Scientist: This site on a fibronectin type III domain protein from Winogradskyella mixes acidic loops, small hydrophobic side chains and exposed strand backbone. A binder has to cover the greasy parts while giving the polar groups partners to replace water.

The target is: MKKILFIFTLSLTIFACTSDSPDDVDAVCLQPVGLEAYSITNTTATLNWQSAVETSEYELEYGLSGFTQGSGVTVLPQQSSYNISGLTPSTPYAYYVSLFCNSTESYSDWAGPYEFDTLDSNPLCDDPTNFIVRNNSAAIGTNHVDFKWEDFGNDGSQIQYGLQGFALETGTIQSEGNNIEDGFGTVENLQSNTTYDFYVRNNCLENGFSAWIGPVTATTLDL

The starting minibinder, 82 residues long, is: DDDDDDLSPAERARREQQRQNLAALIRALQQLLQELQAAADANRPPGGRGEGPNPAISALVQILVVLKRYFRHHFHHHHHDD

Here is the predicted structure of the unmutated complex.
Amino acid sequence: MKKILFIFTLSLTIFACTSDSPDDVDAVCLQPVGLEAYSITNTTATLNWQSAVETSEYELEYGLSGFTQGSGVTVLPQQSSYNISGLTPSTPYAYYVSLFCNSTESYSDWAGPYEFDTLDSNPLCDDPTNFIVRNNSAAIGTNHVDFKWEDFGNDGSQIQYGLQGFALETGTIQSEGNNIEDGFGTVENLQSNTTYDFYVRNNCLENGFSAWIGPVTATTLDL
Amino acid sequence: DDDDDDLSPAERARREQQRQNLAALIRALQQLLQELQAAADANRPPGGRGEGPNPAISALVQILVVLKRYFRHHFHHHHHDD
Repeated sequence: MKKILFIFTLSLTIFACTSDSPDDVDAVCLQPVGLEAYSITNTTATLNWQSAVETSEYELEYGLSGFTQGSGVTVLPQQSSYNISGLTPSTPYAYYVSLFCNSTESYSDWAGPYEFDTLDSNPLCDDPTNFIVRNNSAAIGTNHVDFKWEDFGNDGSQIQYGLQGFALETGTIQSEGNNIEDGFGTVENLQSNTTYDFYVRNNCLENGFSAWIGPVTATTLDL
Repeated sequence: DDDDDDLSPAERARREQQRQNLAALIRALQQLLQELQAAADANRPPGGRGEGPNPAISALVQILVVLKRYFRHHFHHHHHDD
């Protein structure tokens, strides 16, 4: 008896919340689904989600795992992906995402939290710092990009790169001695008018690798 | 509006039944998507290093986008331009 009444009460509440018309397929502003985090480094992550609602208006909030919504960092992505940086190594984080539905003129319920951990730093192999495209007019060409970073006392470095948004560890690795020396690097044989992401790490030989640092995004010139 | 005026009563009834059937299908698939997401959330390992996108969720999202576009194009037309 009480279970049957409770079920009917809940059902009526649900229908009232969908409000306009039972046959309007857009009457419910469906929240994002399939939240993920990938290309996680010690200080960065790429966040992805999916939407059954066609929109380019998202709201995303992230912070340390367990943070109170409203107290985190809020951003407004225009696609179903976002790169975060400046994270603390070995630290749990969480994010929520919502989307705007033109049909209801409102934001959906928040999806989340989605929780992920940043990777450890290697205490035996310092990370590179200040990884940037070199500050001169020749640093970006039609088929190359020149970089610098700070790398004191290490035996070598590697650059990993791919098209913008590539998943870390799936890109092309270029090693010390191949246009990489003493905190400088050039990646060549790129396609023109194409946007790439680049990461750098140190190779400390028997002590292993540092974390990947990046991405640094650059677009090659048009021909 | 103008399309409805040319239909016989039997043709209007058949078109309305088709609209209701498709709307019911879309609603059922939206409910399924919510249930799949809830199950995925309940089974997610700590630390967020999951197994990548859930293929059932991804497929259902694609299906819903297509069906909702079809519904809006063929049945959600109402009788004024805006």

Colleague: All structures and binding effects here are computed, and none is measured. The binder meets the site with two helices and the loop between them. Each trial starts from the best design so far, and its swaps are dropped unless I say they are kept.

Scientist: What does L33V+R49Y do? Binder L33, in helix 1, rests against target V33, and loop residue R49 grazes target L119.

Colleague: Predicted binding is greatly reduced, and no reliable pose emerges. The shorter valine may fail to reach its partner, though the tyrosine could also contribute.

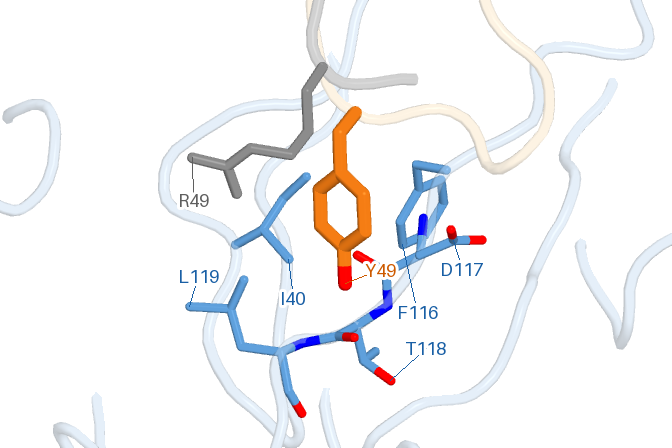
R49Y near target D117 and L119, with the old side chain gray, the new one orange and target residues blue. Only one of the repeated predictions is pictured each time, with dashes for its possible hydrogen bonds; only those that persist from model to model count as bonds in the text.

Scientist: And Q37D+I57A? Both original residues touch target V33, and Q37 hydrogen-bonds to the backbone of target G34.

Colleague: The pair is expected to hurt badly. The binder has no clear placement, perhaps because shortening both side chains uncovers the valine and puts that backbone out of reach.

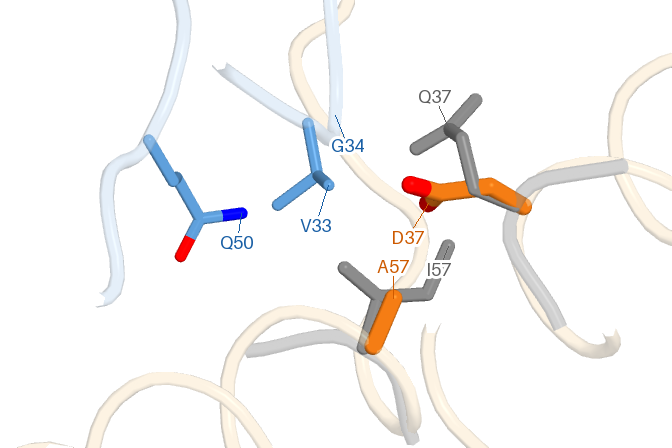
Q37D+I57A beside target V33, G34 and Q50.

Scientist: What about R44Y+L64Y+K68M? R44 contacts target P113 and Y114, L64 covers target A52, and K68 forms a salt bridge with target D26.

Colleague: This is computed to be strongly unfavorable, with no dependable pose. Removing two positive charges at an acidic site is a plausible cause, as is crowding at position 64.

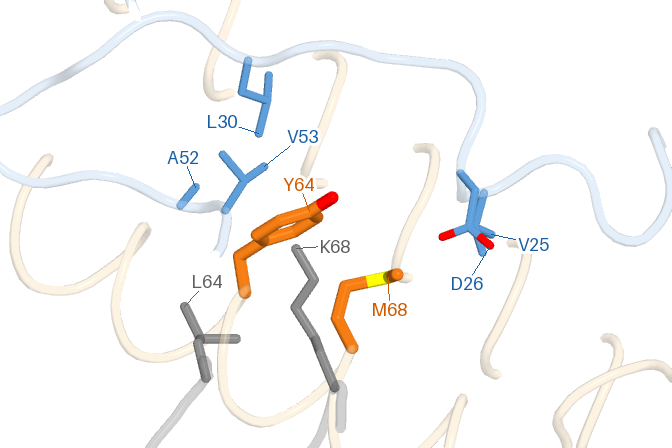
L64Y+K68M near target V25, D26 and A52.

Scientist: How does L64I+F71W+H76K fare in helix 2? L64 meets target A52, F71 meets target V25, and H76 has no steady partner.

Colleague: Predicted binding is improved, and all three swaps are kept. I64 still covers target A52, W71 spreads across target D23, D24 and V25, and K76 brushes D24. Binder K68 also gains contact with target V25. The broader ring and added positive charge probably suit this acidic loop, but their shares cannot be separated.

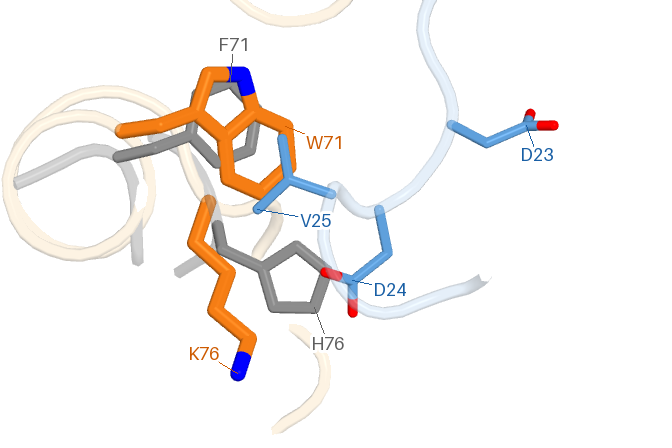
F71W+H76K beside target D23, D24 and V25.

Scientist: What of E16R+L33A? E16 has no stable contact, while L33 lies against target V33.

Colleague: These swaps are predicted to diminish binding sharply. The pose becomes uncertain, possibly because alanine removes most of leucine's hydrophobic surface.

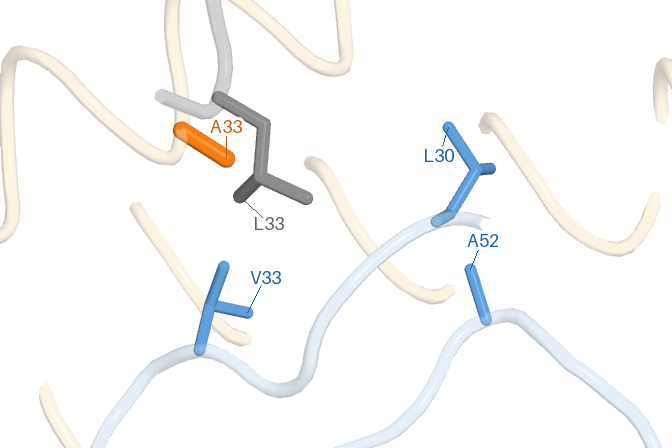
L33A near target L30, V33 and A52.

Scientist: And L33D+R72K? Here L33 again touches target V33, and R72 bridges to target D26 and E54.

Colleague: Predicted binding is much reduced, without a trustworthy pose. Burying aspartate against valine should be costly, and lysine may not span two carboxylates as arginine can.

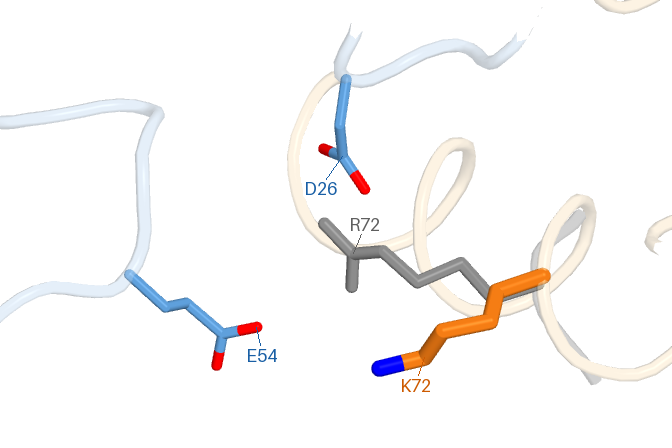
R72K with target D26 and E54.

Scientist: How about R19W+P53V+S58D? R19 grazes target D23, P53 rests on target E36, and S58 hydrogen-bonds to target Q50.

Colleague: The combination is computed to be very unfavorable, and its contacts cannot be read reliably. It makes the binder more negative, which may be a liability against this acidic surface.

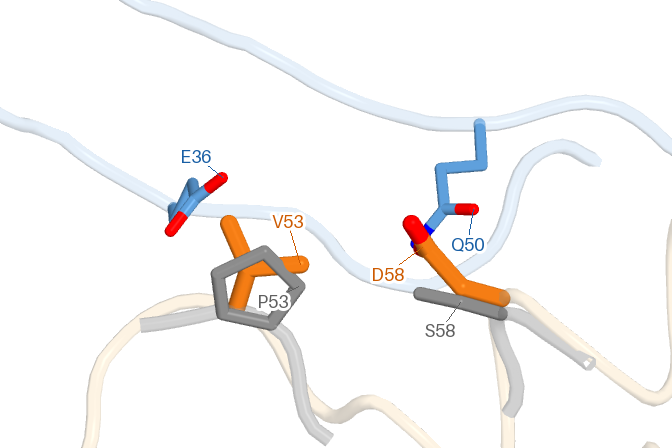
P53V+S58D near target E36 and Q50.

Scientist: What happens with R19G+I57Q+I64E? R19 lightly touches target D23, and the isoleucines cover target V33 and A52, respectively.

Colleague: It is expected to hurt severely, leaving no convincing pose. Polar side chains probably make poor covers for those hydrophobic spots, and glycine may loosen helix 1.

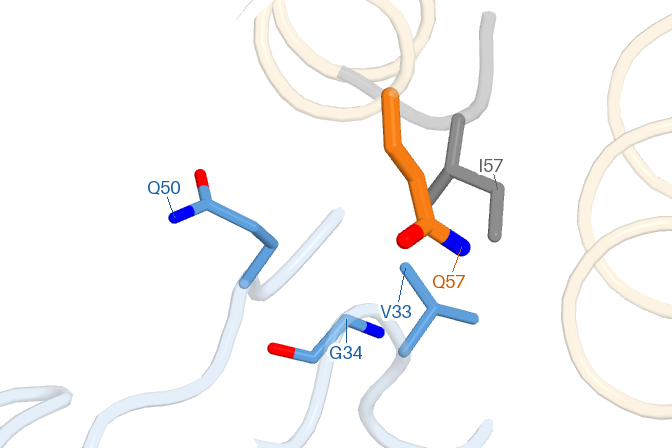
I57Q beside target V33, G34 and Q50.

Scientist: And R19M+R44K? R19 skims target D23, and R44 leans on target Y114.

Colleague: Predicted binding is essentially unchanged, so the best design so far stands. M19 has no steady partner, K44 brushes target P113, Y114 and E115, and binder K68 loses its bridge to target D26. Arginine seems dispensable at 19, and retaining the charge may suffice at 44.

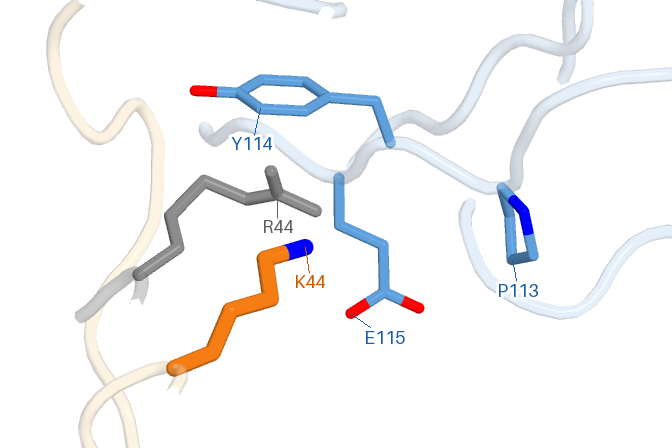
R44K near target P113, Y114 and E115.

Scientist: What does R49W+R72Q do? R49 now touches target I40 and D117, hydrogen-bonding to the latter's backbone, and R72 pairs with target D26 and E54.

Colleague: It is predicted to diminish binding. W49 instead makes a backbone hydrogen bond to target Y114, and Q72 has only a hydrogen bond to target D26. The lost salt bridges, the lost loop contacts or both could explain it.

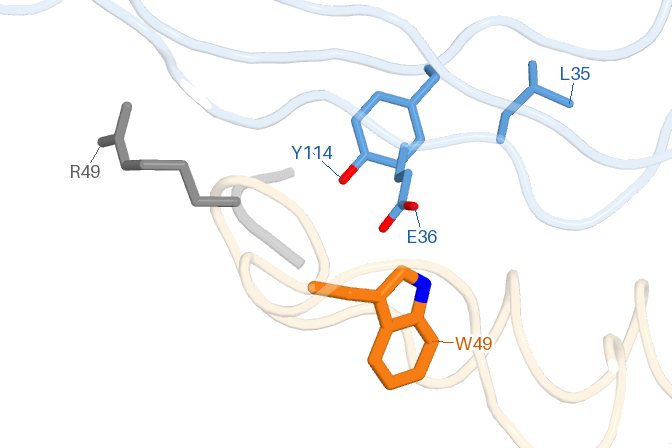
R49W with target L35, E36 and Y114.

Scientist: What about E16K+R44E? E16 lacks a steady partner, and R44 sits against target Y114.

Colleague: These charge reversals are computed to be highly unfavorable, and the binder finds no definite position. Glutamate at 44 might be repelled by target E115, though the swap at 16 cannot be excluded.

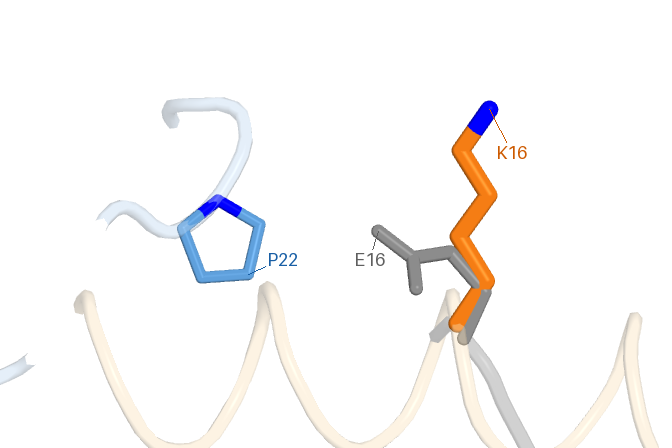
E16K near target P22.

Scientist: And L33F+S58T? L33 contacts target V33, and S58 hydrogen-bonds to target Q50.

Colleague: Predicted binding is steeply reduced, with no reliable pose. Both swaps retain their general chemistry but add bulk, suggesting that at least one position is short of room.

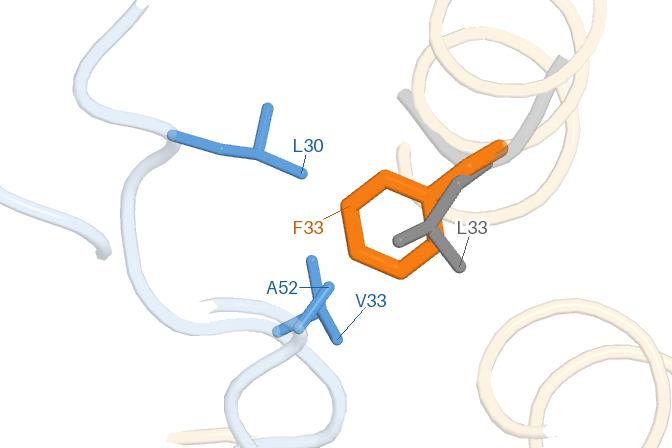
L33F beside target L30, V33 and A52.

Scientist: How does I26M+G47A+R72K fare? I26 meets target V25, G47 skims target E115 to D117, and R72 bridges to target D26 and E54.

Colleague: This trial is expected to hurt. M26 and A47 keep similar contacts, but K72 only grazes target D26 and the pose shifts. Binder K76 gains a bridge to D26, while K68 loses target V25 and D26, and W71 loses target D24. Arginine at 72 may help hold helix 2 in place.

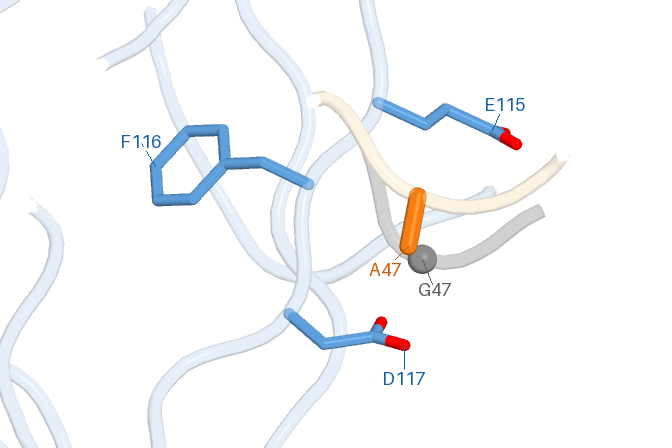
G47A near target E115, F116 and D117.

Scientist: What of R19F+Q37E? R19 brushes target D23, while Q37 touches target V33 and bonds to the G34 backbone.

Colleague: They are predicted to diminish binding greatly, and placement is uncertain. Since position 19 accepts methionine, suspicion leans toward Q37E: a charged glutamate cannot donate a hydrogen bond as glutamine's amide can.

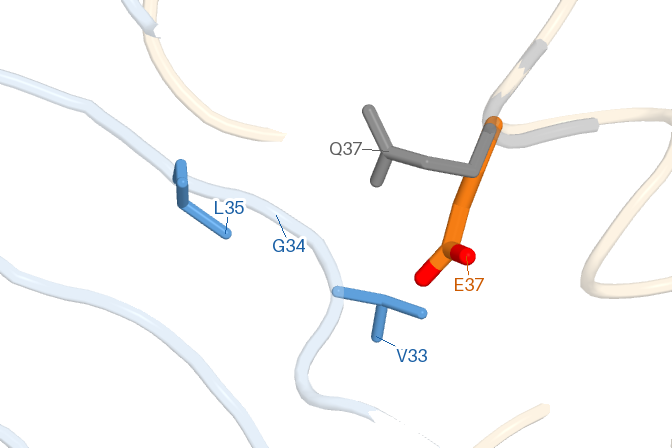
Q37E beside target V33, G34 and L35.

Scientist: And G52N+K68M? G52 grazes target E36, and K68 lies along target V25 while pairing with D26.

Colleague: The pair is computed to be very unfavorable, with no settled pose. Methionine cannot form the salt bridge, but R19M+R44K loses that bridge at no evident cost. The missing charge itself, or reduced loop flexibility without glycine, may matter more.

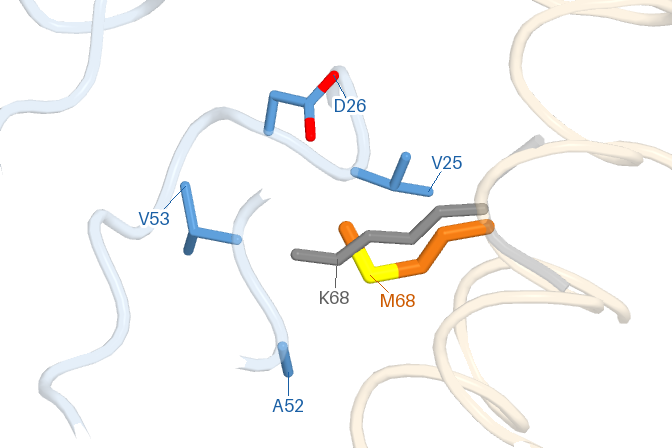
K68M near target V25, D26 and A52.

Scientist: What happens with P53R+I57S? P53 rests on target E36, and I57 on target V33.

Colleague: Predicted binding is heavily reduced. The binder adopts a different pose, with R53 bridging to target E181 and S57 brushing target D182. Serine may weaken the original hydrophobic contact while arginine finds another acidic patch.

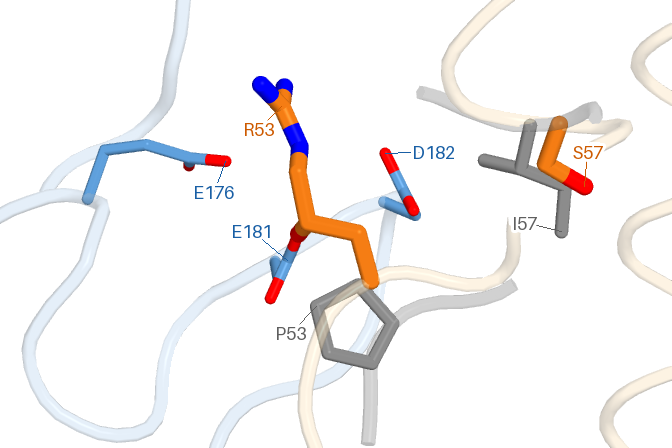
P53R+I57S with target E176, E181 and D182.

Scientist: How about A28E+Q30I in helix 1? A28 has no steady contact, and Q30 lies against target L30.

Colleague: This is predicted to boost binding, and both swaps are kept. I30 rests on the same leucine, while E28 has no stable target partner. A better hydrophobic match at 30 is the likely reason, although neither swap appears alone.

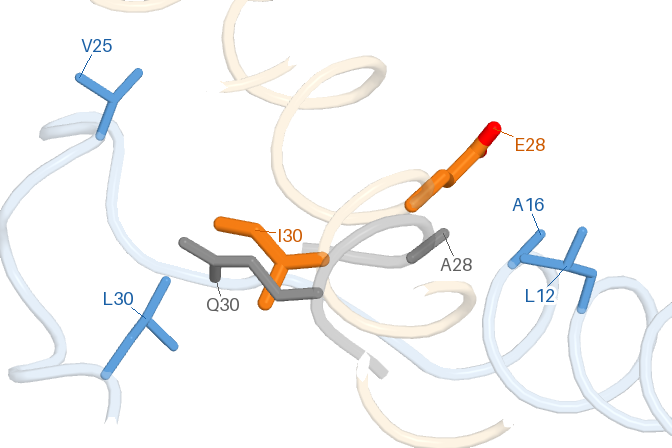
A28E+Q30I with target L12, A16, V25 and L30.

Scientist: And R27T+G48W? R27 hydrogen-bonds to the backbone of target P22, and the G48 backbone bonds to target Y114.

Colleague: Predicted binding is about unchanged, so neither is kept. The pose shifts, with T27 grazing target P22 and W48 grazing target E36 and Y114. Binder R19 trades its salt bridge with target D23 for a bond to that residue's backbone, and G47 loses its bond to target D117. These regions seem able to rearrange without net gain.

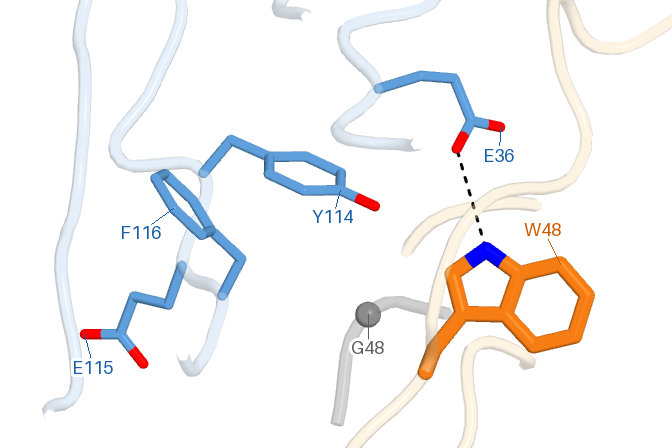
G48W near target E36 and Y114.

Scientist: Which design is best overall?

Colleague: It carries A28E+Q30I+L64I+F71W+H76K. Its predicted binding is greatly improved over the start, and its interface is modelled with confidence.

Its sequence is: DDDDDDLSPAERARREQQRQNLAALIRELIQLLQELQAAADANRPPGGRGEGPNPAISALVQIIVVLKRYWRHHFKHHHHDD

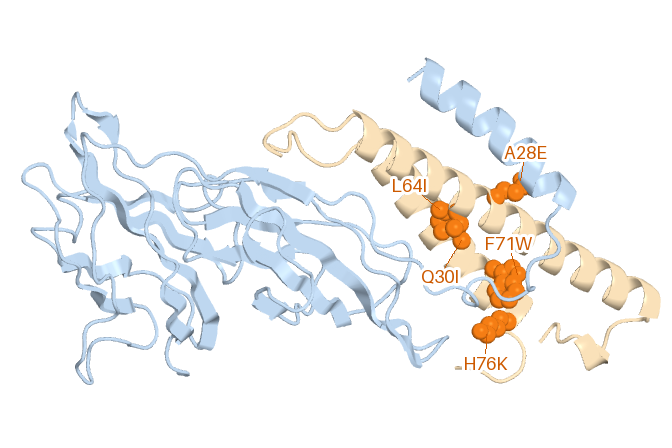
The final complex, with the target pale blue, the binder pale orange and side chains that differ from the start as orange spheres.

Scientist: So what does this target want from a binder?

Colleague: The predictions favor a closely fitted hydrophobic center: binder I30 on target L30, binder L33 and I57 on target V33, and binder I64 on target A52. Alongside it, binder W71 covers target D23 to V25, while Q37 and S58 offer neutral hydrogen bonds to target G34 and Q50.

They also favor positive side chains at binder 68, 69, 72 and 76, facing target D24, D26 and E54, with arginine apparently preferred at 72. In the binder's loop, they favor arginine or lysine at 44, and glycines supply backbone hydrogen bonds to the target's strands.

Because the swaps come in groups, rules for single positions remain inferences. The predictions argue against resizing binder L33, making 57 small or polar, placing acids at 33, 37, 44, 58 or 64, and removing the charge at 68 or 72.